Designing a nanobody against a DUF1398 protein

The target was a DUF1398 domain-containing protein from Hyphomicrobiales.

Target sequence: MNTATIAECMTASFADTPFPLVVQKLAGAGVVSYRTDLMALRNTYYDGGSESFDERVPLADAPAIAATFDAGGVAETVKAIQRREIGYAEFLRRIMAAGCASYEVFFGGRKAVYVGRDGNAYVEPFPAAKT

Starting nanobody, numbered sequentially like the target: QVQLVESGGGLVQAGGSLRLSCAASGFEDDYFMEHWYRQAPGKEREWVAAINIDGDTTHYADSVKGRFTISRDNAKNTVYLQMNSLKPEDTAVYYCNVENYYPLIFADDYWGQGTQVTVSA

Predicted complex (target, then binder):
Amino acid sequence: MNTATIAECMTASFADTPFPLVVQKLAGAGVVSYRTDLMALRNTYYDGGSESFDERVPLADAPAIAATFDAGGVAETVKAIQRREIGYAEFLRRIMAAGCASYEVFFGGRKAVYVGRDGNAYVEPFPAAKT
Amino acid sequence: QVQLVESGGGLVQAGGSLRLSCAASGFEDDYFMEHWYRQAPGKEREWVAAINIDGDTTHYADSVKGRFTISRDNAKNTVYLQMNSLKPEDTAVYYCNVENYYPLIFADDYWGQGTQVTVSA
Repeated sequence: MNTATIAECMTASFADTPFPLVVQKLAGAGVVSYRTDLMALRNTYYDGGSESFDERVPLADAPAIAATFDAGGVAETVKAIQRREIGYAEFLRRIMAAGCASYEVFFGGRKAVYVGRDGNAYVEPFPAAKT
Repeated sequence: QVQLVESGGGLVQAGGSLRLSCAASGFEDDYFMEHWYRQAPGKEREWVAAINIDGDTTHYADSVKGRFTISRDNAKNTVYLQMNSLKPEDTAVYYCNVENYYPLIFADDYWGQGTQVTVSA
């Protein structure tokens, strides 16, 4: 994996680069999936083989993660960032307040899976690449 | 152009059932999630349920789990909300919503006009 490109994608996310463009750039770096651990504020990126790369999520003043998973709160937060009403830092804060402990993005499956402390989940599909 | 038409609302006594329908037309390839929302008078809009376009993934608000079932008929391009064991607290205008997800332009999502559900004690 191209780890310099992966680090640029983290910077781009916090500069509010649209998620589909970030995914496209990560895929070009050799990433096939990644996990965001909101309890540890770390990302782990995976290639199609046995390679992994970890980096910190630079979120200042992260809120406590709620004990109960609020799937509706996650759904509304996804809508808010898709509408460009909020940026990526606020997106992370809101899903943490909604009880999201981690999420995984699967490029082959074209979905993000948000998971709470109790194992409840919300699955958000994203489109196939279009020009 | 996408159009969403809700139907099936009405007046029902507590403990009763209703089935809401959302008929969609003018679909393009980029619609991935369909949602039901509700809004009671003087309250904020509340998310109720979601289903993906394939119909194999569903989600519910805690307040409706076990009572409401979202489903999809791909042949009719219609999403259903089966509402059982209705309570007066379920009284609201119910809205169908389709999520559009685009890479560079996050176009607005689409809403129907709503259908009234009234549950009497």

All structures and binding outcomes here were predicted by computation, and none was measured.

The first step changed the binder's Asp29 to Trp in CDR1, and Pro103 to Ile and Phe106 to Gln in CDR3. Asp29 had grazed the target's Lys130, Pro103 had no steady partner, and Phe106 had rested against the target's Pro18 and Arg84. Per the model, these changes probably impaired recognition of the target. No reliable complex emerged, so the cause could not be traced, and the starting design remained the template.

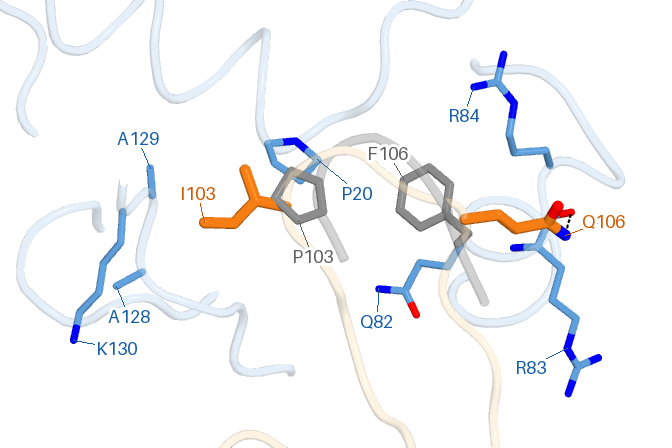
Phe106 to Gln and Pro103 to Ile near the target's Gln82, Arg83 and Arg84, with old side chains gray, new ones orange and target residues blue. Throughout, dashed lines are the polar contacts of just the one model drawn; the text follows the consensus of the predictions, so the two can differ.

The second step changed Phe32 to Leu in CDR1, where the ring had lain against the target's Pro125 and Pro127. In this variant, the predicted interaction was strengthened. Leucine kept both prolines and also reached the target's Phe126, while the binder's Ala107 gained a backbone-to-backbone hydrogen bond with the target's Gln82. The smaller, branched side chain may have fitted this nonpolar loop more closely. This variant became the template.

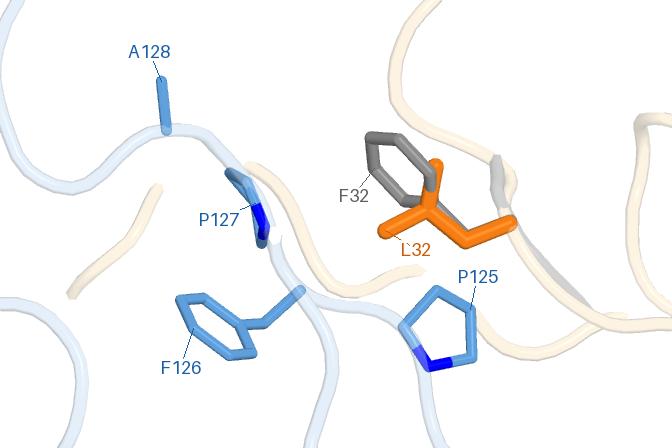
Phe32 to Leu beside the target's Pro125, Phe126 and Pro127.

The third step changed Thr57 to Val in CDR2, at a contact with Val123 on a target strand. With this change, affinity was expected to fall, and the template stood. Valine touched the same residue, so the contacts did not explain the loss. The two side chains are similar in shape, which suggested some role for the threonine hydroxyl.

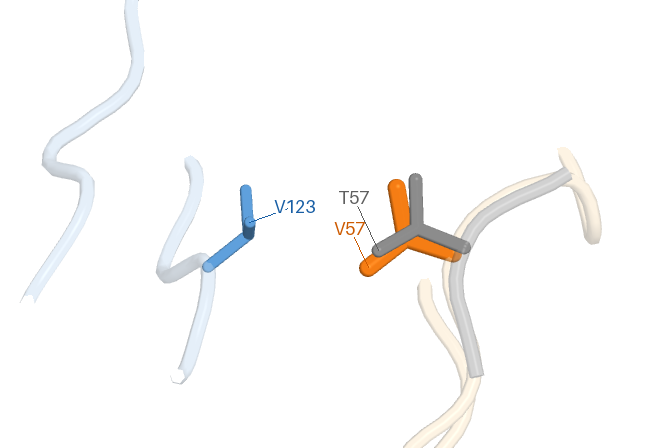
Thr57 to Val beside the target's Val123.

The fourth step changed Ala50 to Val in CDR2 and Asp109 to Tyr in CDR3. Ala50 had brushed the target's Tyr122, and Asp109 had formed salt bridges with Lys79 and Arg83 on a target helix. The computed affinity trailed far behind that of the template, which was retained. The variant could not be placed reliably. Removing an acid from between two positive charges was a plausible cause, although the added bulk at position 50 could also have contributed.

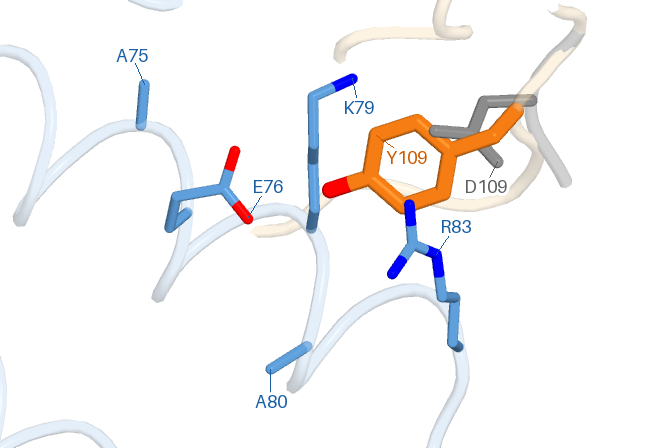
Asp109 to Tyr, laid onto the earlier design's pose, near the target's Lys79 and Arg83.

The fifth step changed Leu32 to Tyr, Ile105 to Leu and Asp109 to Val. Leu32 had covered the target's Pro125, Phe126 and Pro127, Ile105 in CDR3 had skimmed its Pro18, Leu21 and Arg84, and Asp109 had held the two salt bridges. This variant was dropped, with far weaker predicted binding. Its position on the target was uncertain. Losing the charge at 109 was again a suspect, but the other changes could not be cleared.

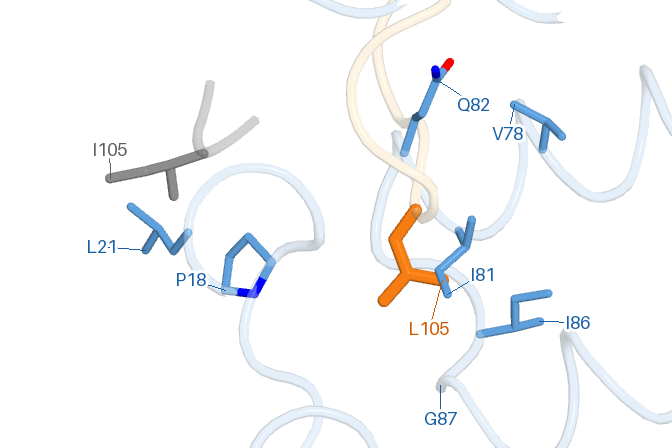
Ile105 to Leu, laid onto the earlier design's pose, near the target's Pro18 and Leu21.

The sixth step changed His59 to Lys in CDR2. The histidine had hydrogen-bonded to the backbone of the target's Ala121 and Val123 while lying against Tyr122 and Val123. Per the model, the change probably impaired recognition severely, and it was discarded. No dependable binding mode remained. A flexible lysine, whose amine only donates hydrogen bonds, presumably could not replace a compact ring able both to donate and to accept them.

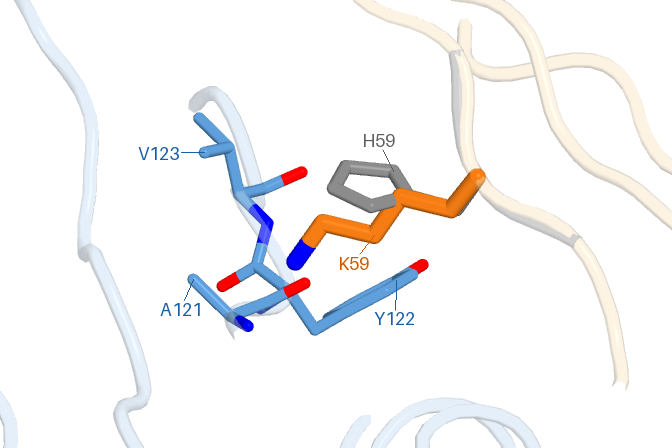
His59 to Lys, laid onto the earlier design's pose, beside the target's Ala121, Tyr122 and Val123.

The seventh step changed Tyr101 to Leu and Phe106 to Lys, both in CDR3. In the template, Tyr101 had contacted the target's Pro20, Gln82 and Pro127, and Phe106 its Arg83 and Arg84. In this variant, the modelled interaction was weakened, and neither change was kept. Leu101 lost Pro20, and Lys106 only grazed Gln82 and Arg83, although the binder's Glu99 gained a salt bridge with Arg83. Either the lost ring at 101 or a positive charge near the target's arginines could have been responsible.

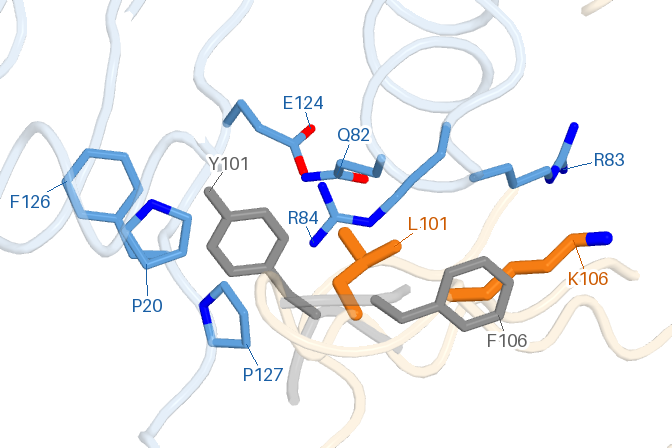
Tyr101 to Leu and Phe106 to Lys near the target's Pro20, Gln82, Arg83, Arg84 and Pro127.

The eighth step changed Met33 to Phe in CDR1 and Asp109 to Glu. Met33 had nestled against the target's Tyr122 and Pro125, and Asp109 had paired with its Lys79 and Arg83. With these changes, affinity was expected to fall sharply, so the template stayed. No credible complex was found. Since glutamate preserved the charge, the likelier cause was a rigid ring crowding the space that flexible methionine had filled, though neither change was tested alone.

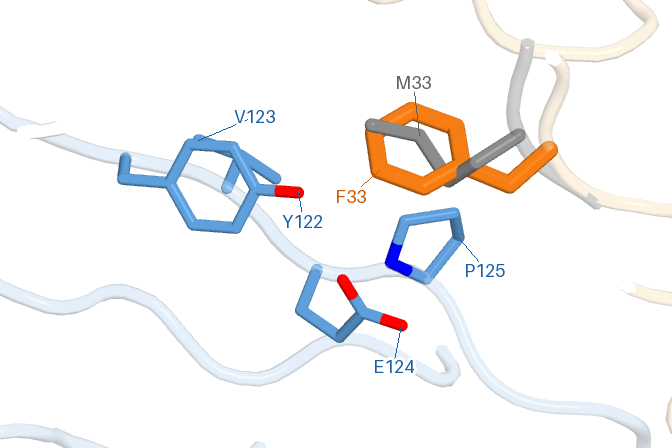
Met33 to Phe beside the target's Tyr122 and Pro125.

The ninth step changed Glu99 to Met in CDR3. The glutamate had formed a salt bridge with the target's Lys79 but also sat close to its Glu124. The predicted affinity conferred by methionine exceeded that of the template, and the change was carried forward. Met99 lay against Lys79, while the binder's Ala107 lost some nonpolar contact with the target's Gln82. Relief of the repulsion from Glu124 probably outweighed the lost salt bridge, especially as Asp109 already supplied a countercharge for the lysine.

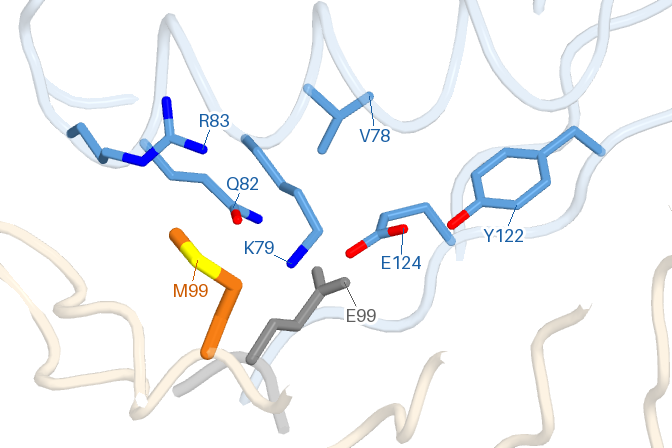
Glu99 to Met among the target's Lys79, Gln82, Arg83 and Glu124.

The tenth step changed Ala107 to Ile in CDR3, at the backbone hydrogen bond with the target's Gln82. This variant was dropped, being predicted to bind less well. Ile107 found no steady partner, the binder's Tyr101 lost its hold on Gln82, and Asp109 lost its salt bridge to the target's Lys79. The bulkier residue seemed to have displaced the surrounding loop.

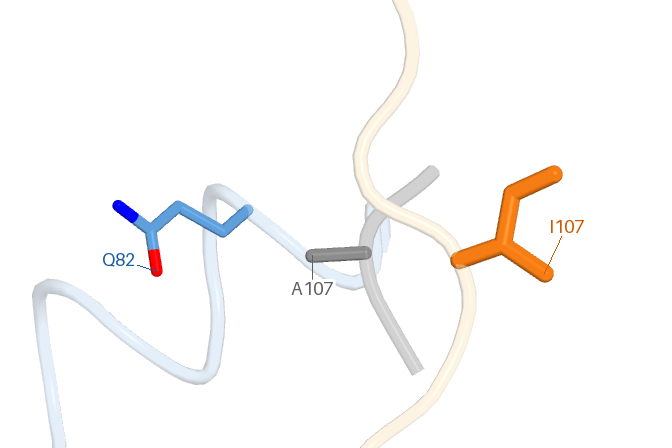
Ala107 to Ile beside the target's Gln82.

The eleventh step changed the same Ala107 to Leu, again at the hydrogen bond with the target's Gln82. Per the model, this probably impaired recognition, and alanine was retained. Leu107 only brushed the target's Gln82 and Arg83, and a new contact between the binder's Pro103 and the target's Lys130 did not compensate. Both large side chains had cost the backbone bond, suggesting that size mattered more than the position of the branch.

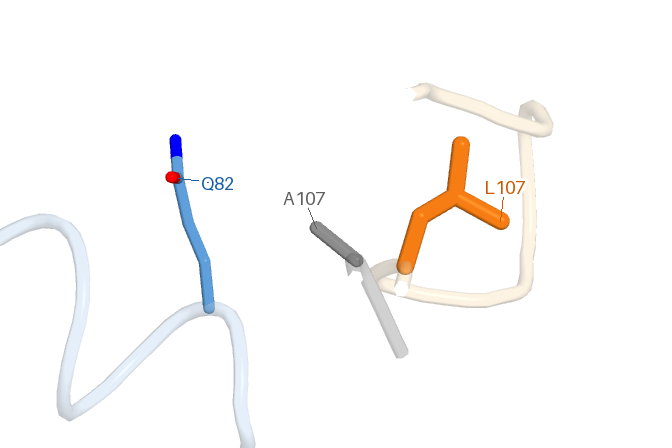
Ala107 to Leu beside the target's Gln82.

The twelfth step made three CDR3 changes: Asn97 to Asp, Ile105 to Phe and Asp109 to Glu. Asn97 had hydrogen-bonded to the target's Lys79, Ile105 had no steady contact in this template, and Asp109 had bridged the target's Lys79 and Arg83. In this variant, the computed interaction was strengthened, and it became the template. Asp97 formed a salt bridge with Lys79, and Phe105 reached the target's Pro18, Pro20, Leu21 and Ala129. Glu109 kept both bridges and lay along Arg83, while the binder's framework Tyr37 exchanged packing against Lys79 for a hydrogen bond. Better charge pairing and a newly covered hydrophobic patch were both plausible reasons, but could not be separated. That Glu109 was tolerated here pointed to Phe33 as the difficulty in the eighth step.

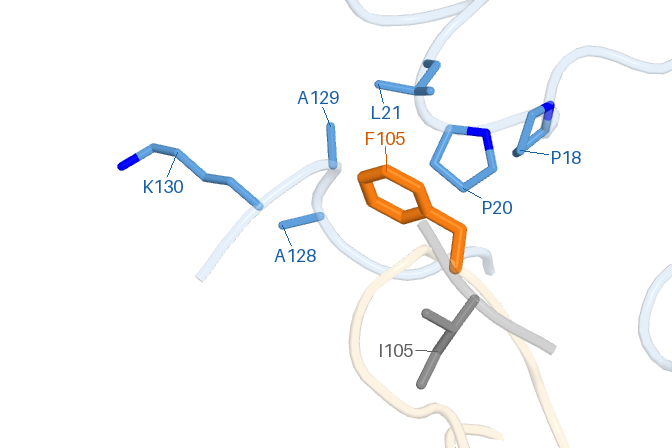
Ile105 to Phe near the target's Pro18, Pro20, Leu21 and Ala129.

The thirteenth step changed Tyr101 to Phe and Phe106 to Leu. Tyr101 had touched the target's Gln82 and Pro127, with a hydrogen bond to the former, and Phe106 had leaned on its Arg84. With this pair, affinity was expected to rise, and both changes entered the template. Phe101 kept both partners without the hydrogen bond, and Leu106 only skimmed Arg84, so the contacts did not account for the gain. Unlike the seventh step, this one preserved a ring at 101 and left 106 uncharged.

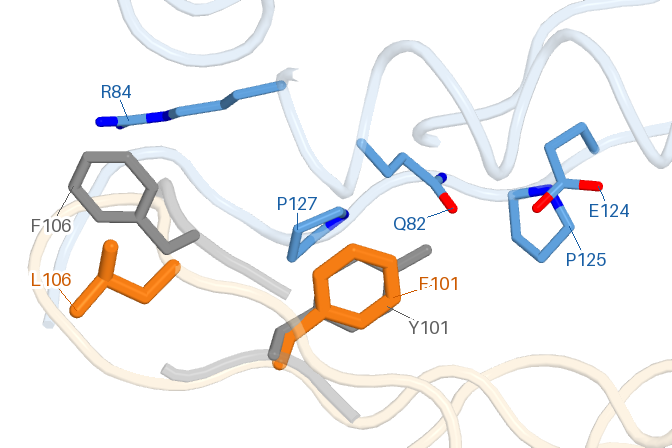
Tyr101 to Phe and Phe106 to Leu near the target's Gln82, Arg84 and Pro127.

The fourteenth step changed Ala107, which now rested against the target's Gln82, to Gly. The modelled affinity trailed that of the template, so alanine stayed. Glycine made only faint contact with Gln82, and the binder's Phe105 lost the target's Leu21, although Leu106 settled against the target's Arg84. Alanine thus appeared to offer enough bulk to touch the helix and steady the loop, without the crowding of isoleucine or leucine.

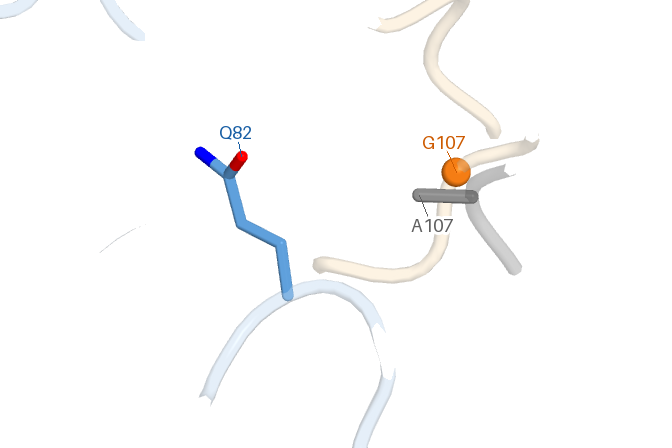
Ala107 to Gly beside the target's Gln82.

The fifteenth step changed His35 to Asp in CDR1, where the ring had lain against the target's Lys79. This variant was dropped, as its predicted binding was far weaker. It yielded no trustworthy complex. Although an acid might seem to suit a lysine, the binder's Asp97 and Glu109 already paired with it, and another may have crowded negative charge together while removing the ring's contact.

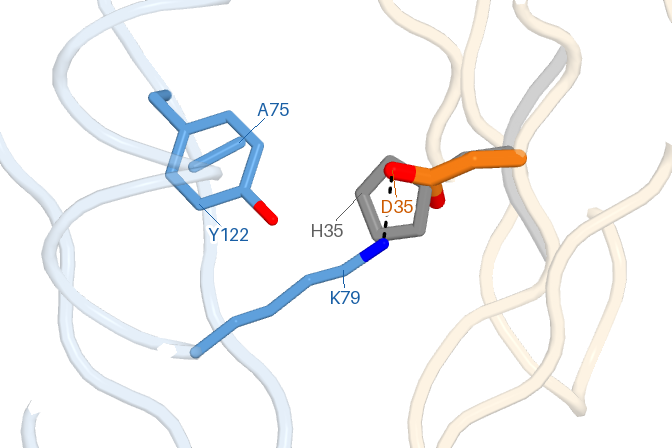
His35 to Asp near the target's Ala75, Lys79 and Tyr122.

The sixteenth step changed His59 to Phe, at the hydrogen bonds to the backbone of the target's Ala121 and Val123. Per the model, this probably impaired recognition severely, and histidine was kept. The complex could no longer be placed with confidence. Phenylalanine offered a ring without polar atoms, and lysine had offered a polar group without a ring, so the site probably needed both.

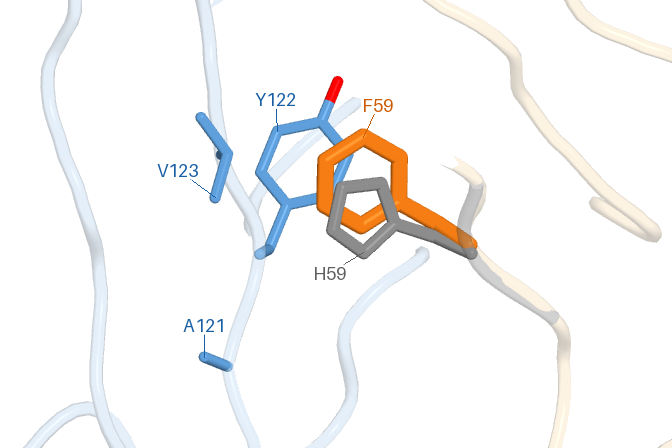
His59 to Phe, laid onto the earlier design's pose, beside the target's Ala121, Tyr122 and Val123.

The best design overall came from the thirteenth step and carried Leu32, Asp97, Met99, Phe101, Phe105, Leu106 and Glu109. It was predicted to bind far better than the starting nanobody, with a confidently modelled interface.

Final sequence: QVQLVESGGGLVQAGGSLRLSCAASGFEDDYLMEHWYRQAPGKEREWVAAINIDGDTTHYADSVKGRFTISRDNAKNTVYLQMNSLKPEDTAVYYCDVMNFYPLFLADEYWGQGTQVTVSA

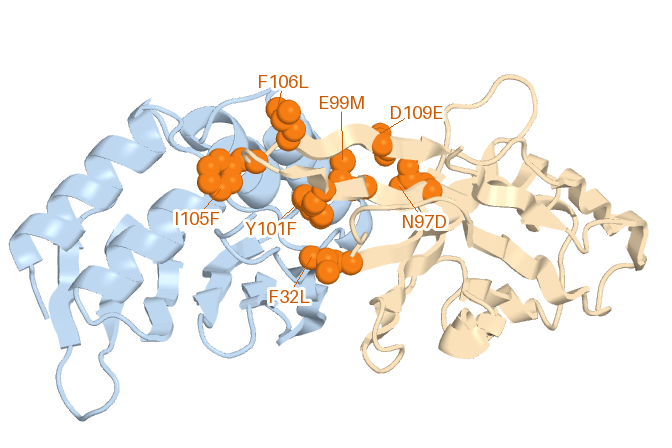
The final complex, with the target pale blue, the binder pale orange and side chains that differ from the start shown as orange spheres.

Along the target's helix bearing Lys79 and Arg83, the predictions favored acids at binder positions 97 and 109, histidine at 35 and alanine at 107. At 99, close to the target's Glu124, they preferred neutral methionine to an acid. The framework residues Tyr37 and Trp47, never varied, covered the target's Glu76 and its Ala71 and Gly72, respectively. Along the target's strand and following loop, from Ala121 to Pro127, the predictions favored His59 for backbone hydrogen bonds, Thr57, flexible Met33 and compact Leu32. The best design also placed phenylalanine at 101 against the target's Gln82 and Pro127, and at 105 against its Pro18, Pro20 and Leu21, although neither change was tested alone.

The predictions argued most strongly against replacing His59 or putting an acid at 35, and also against enlarging or shrinking Ala107 or exchanging Thr57 for valine. On the less certain evidence of combined changes, they disfavored losing the charge at 109, a ring at 33, and lysine at 106 beside the target's arginines.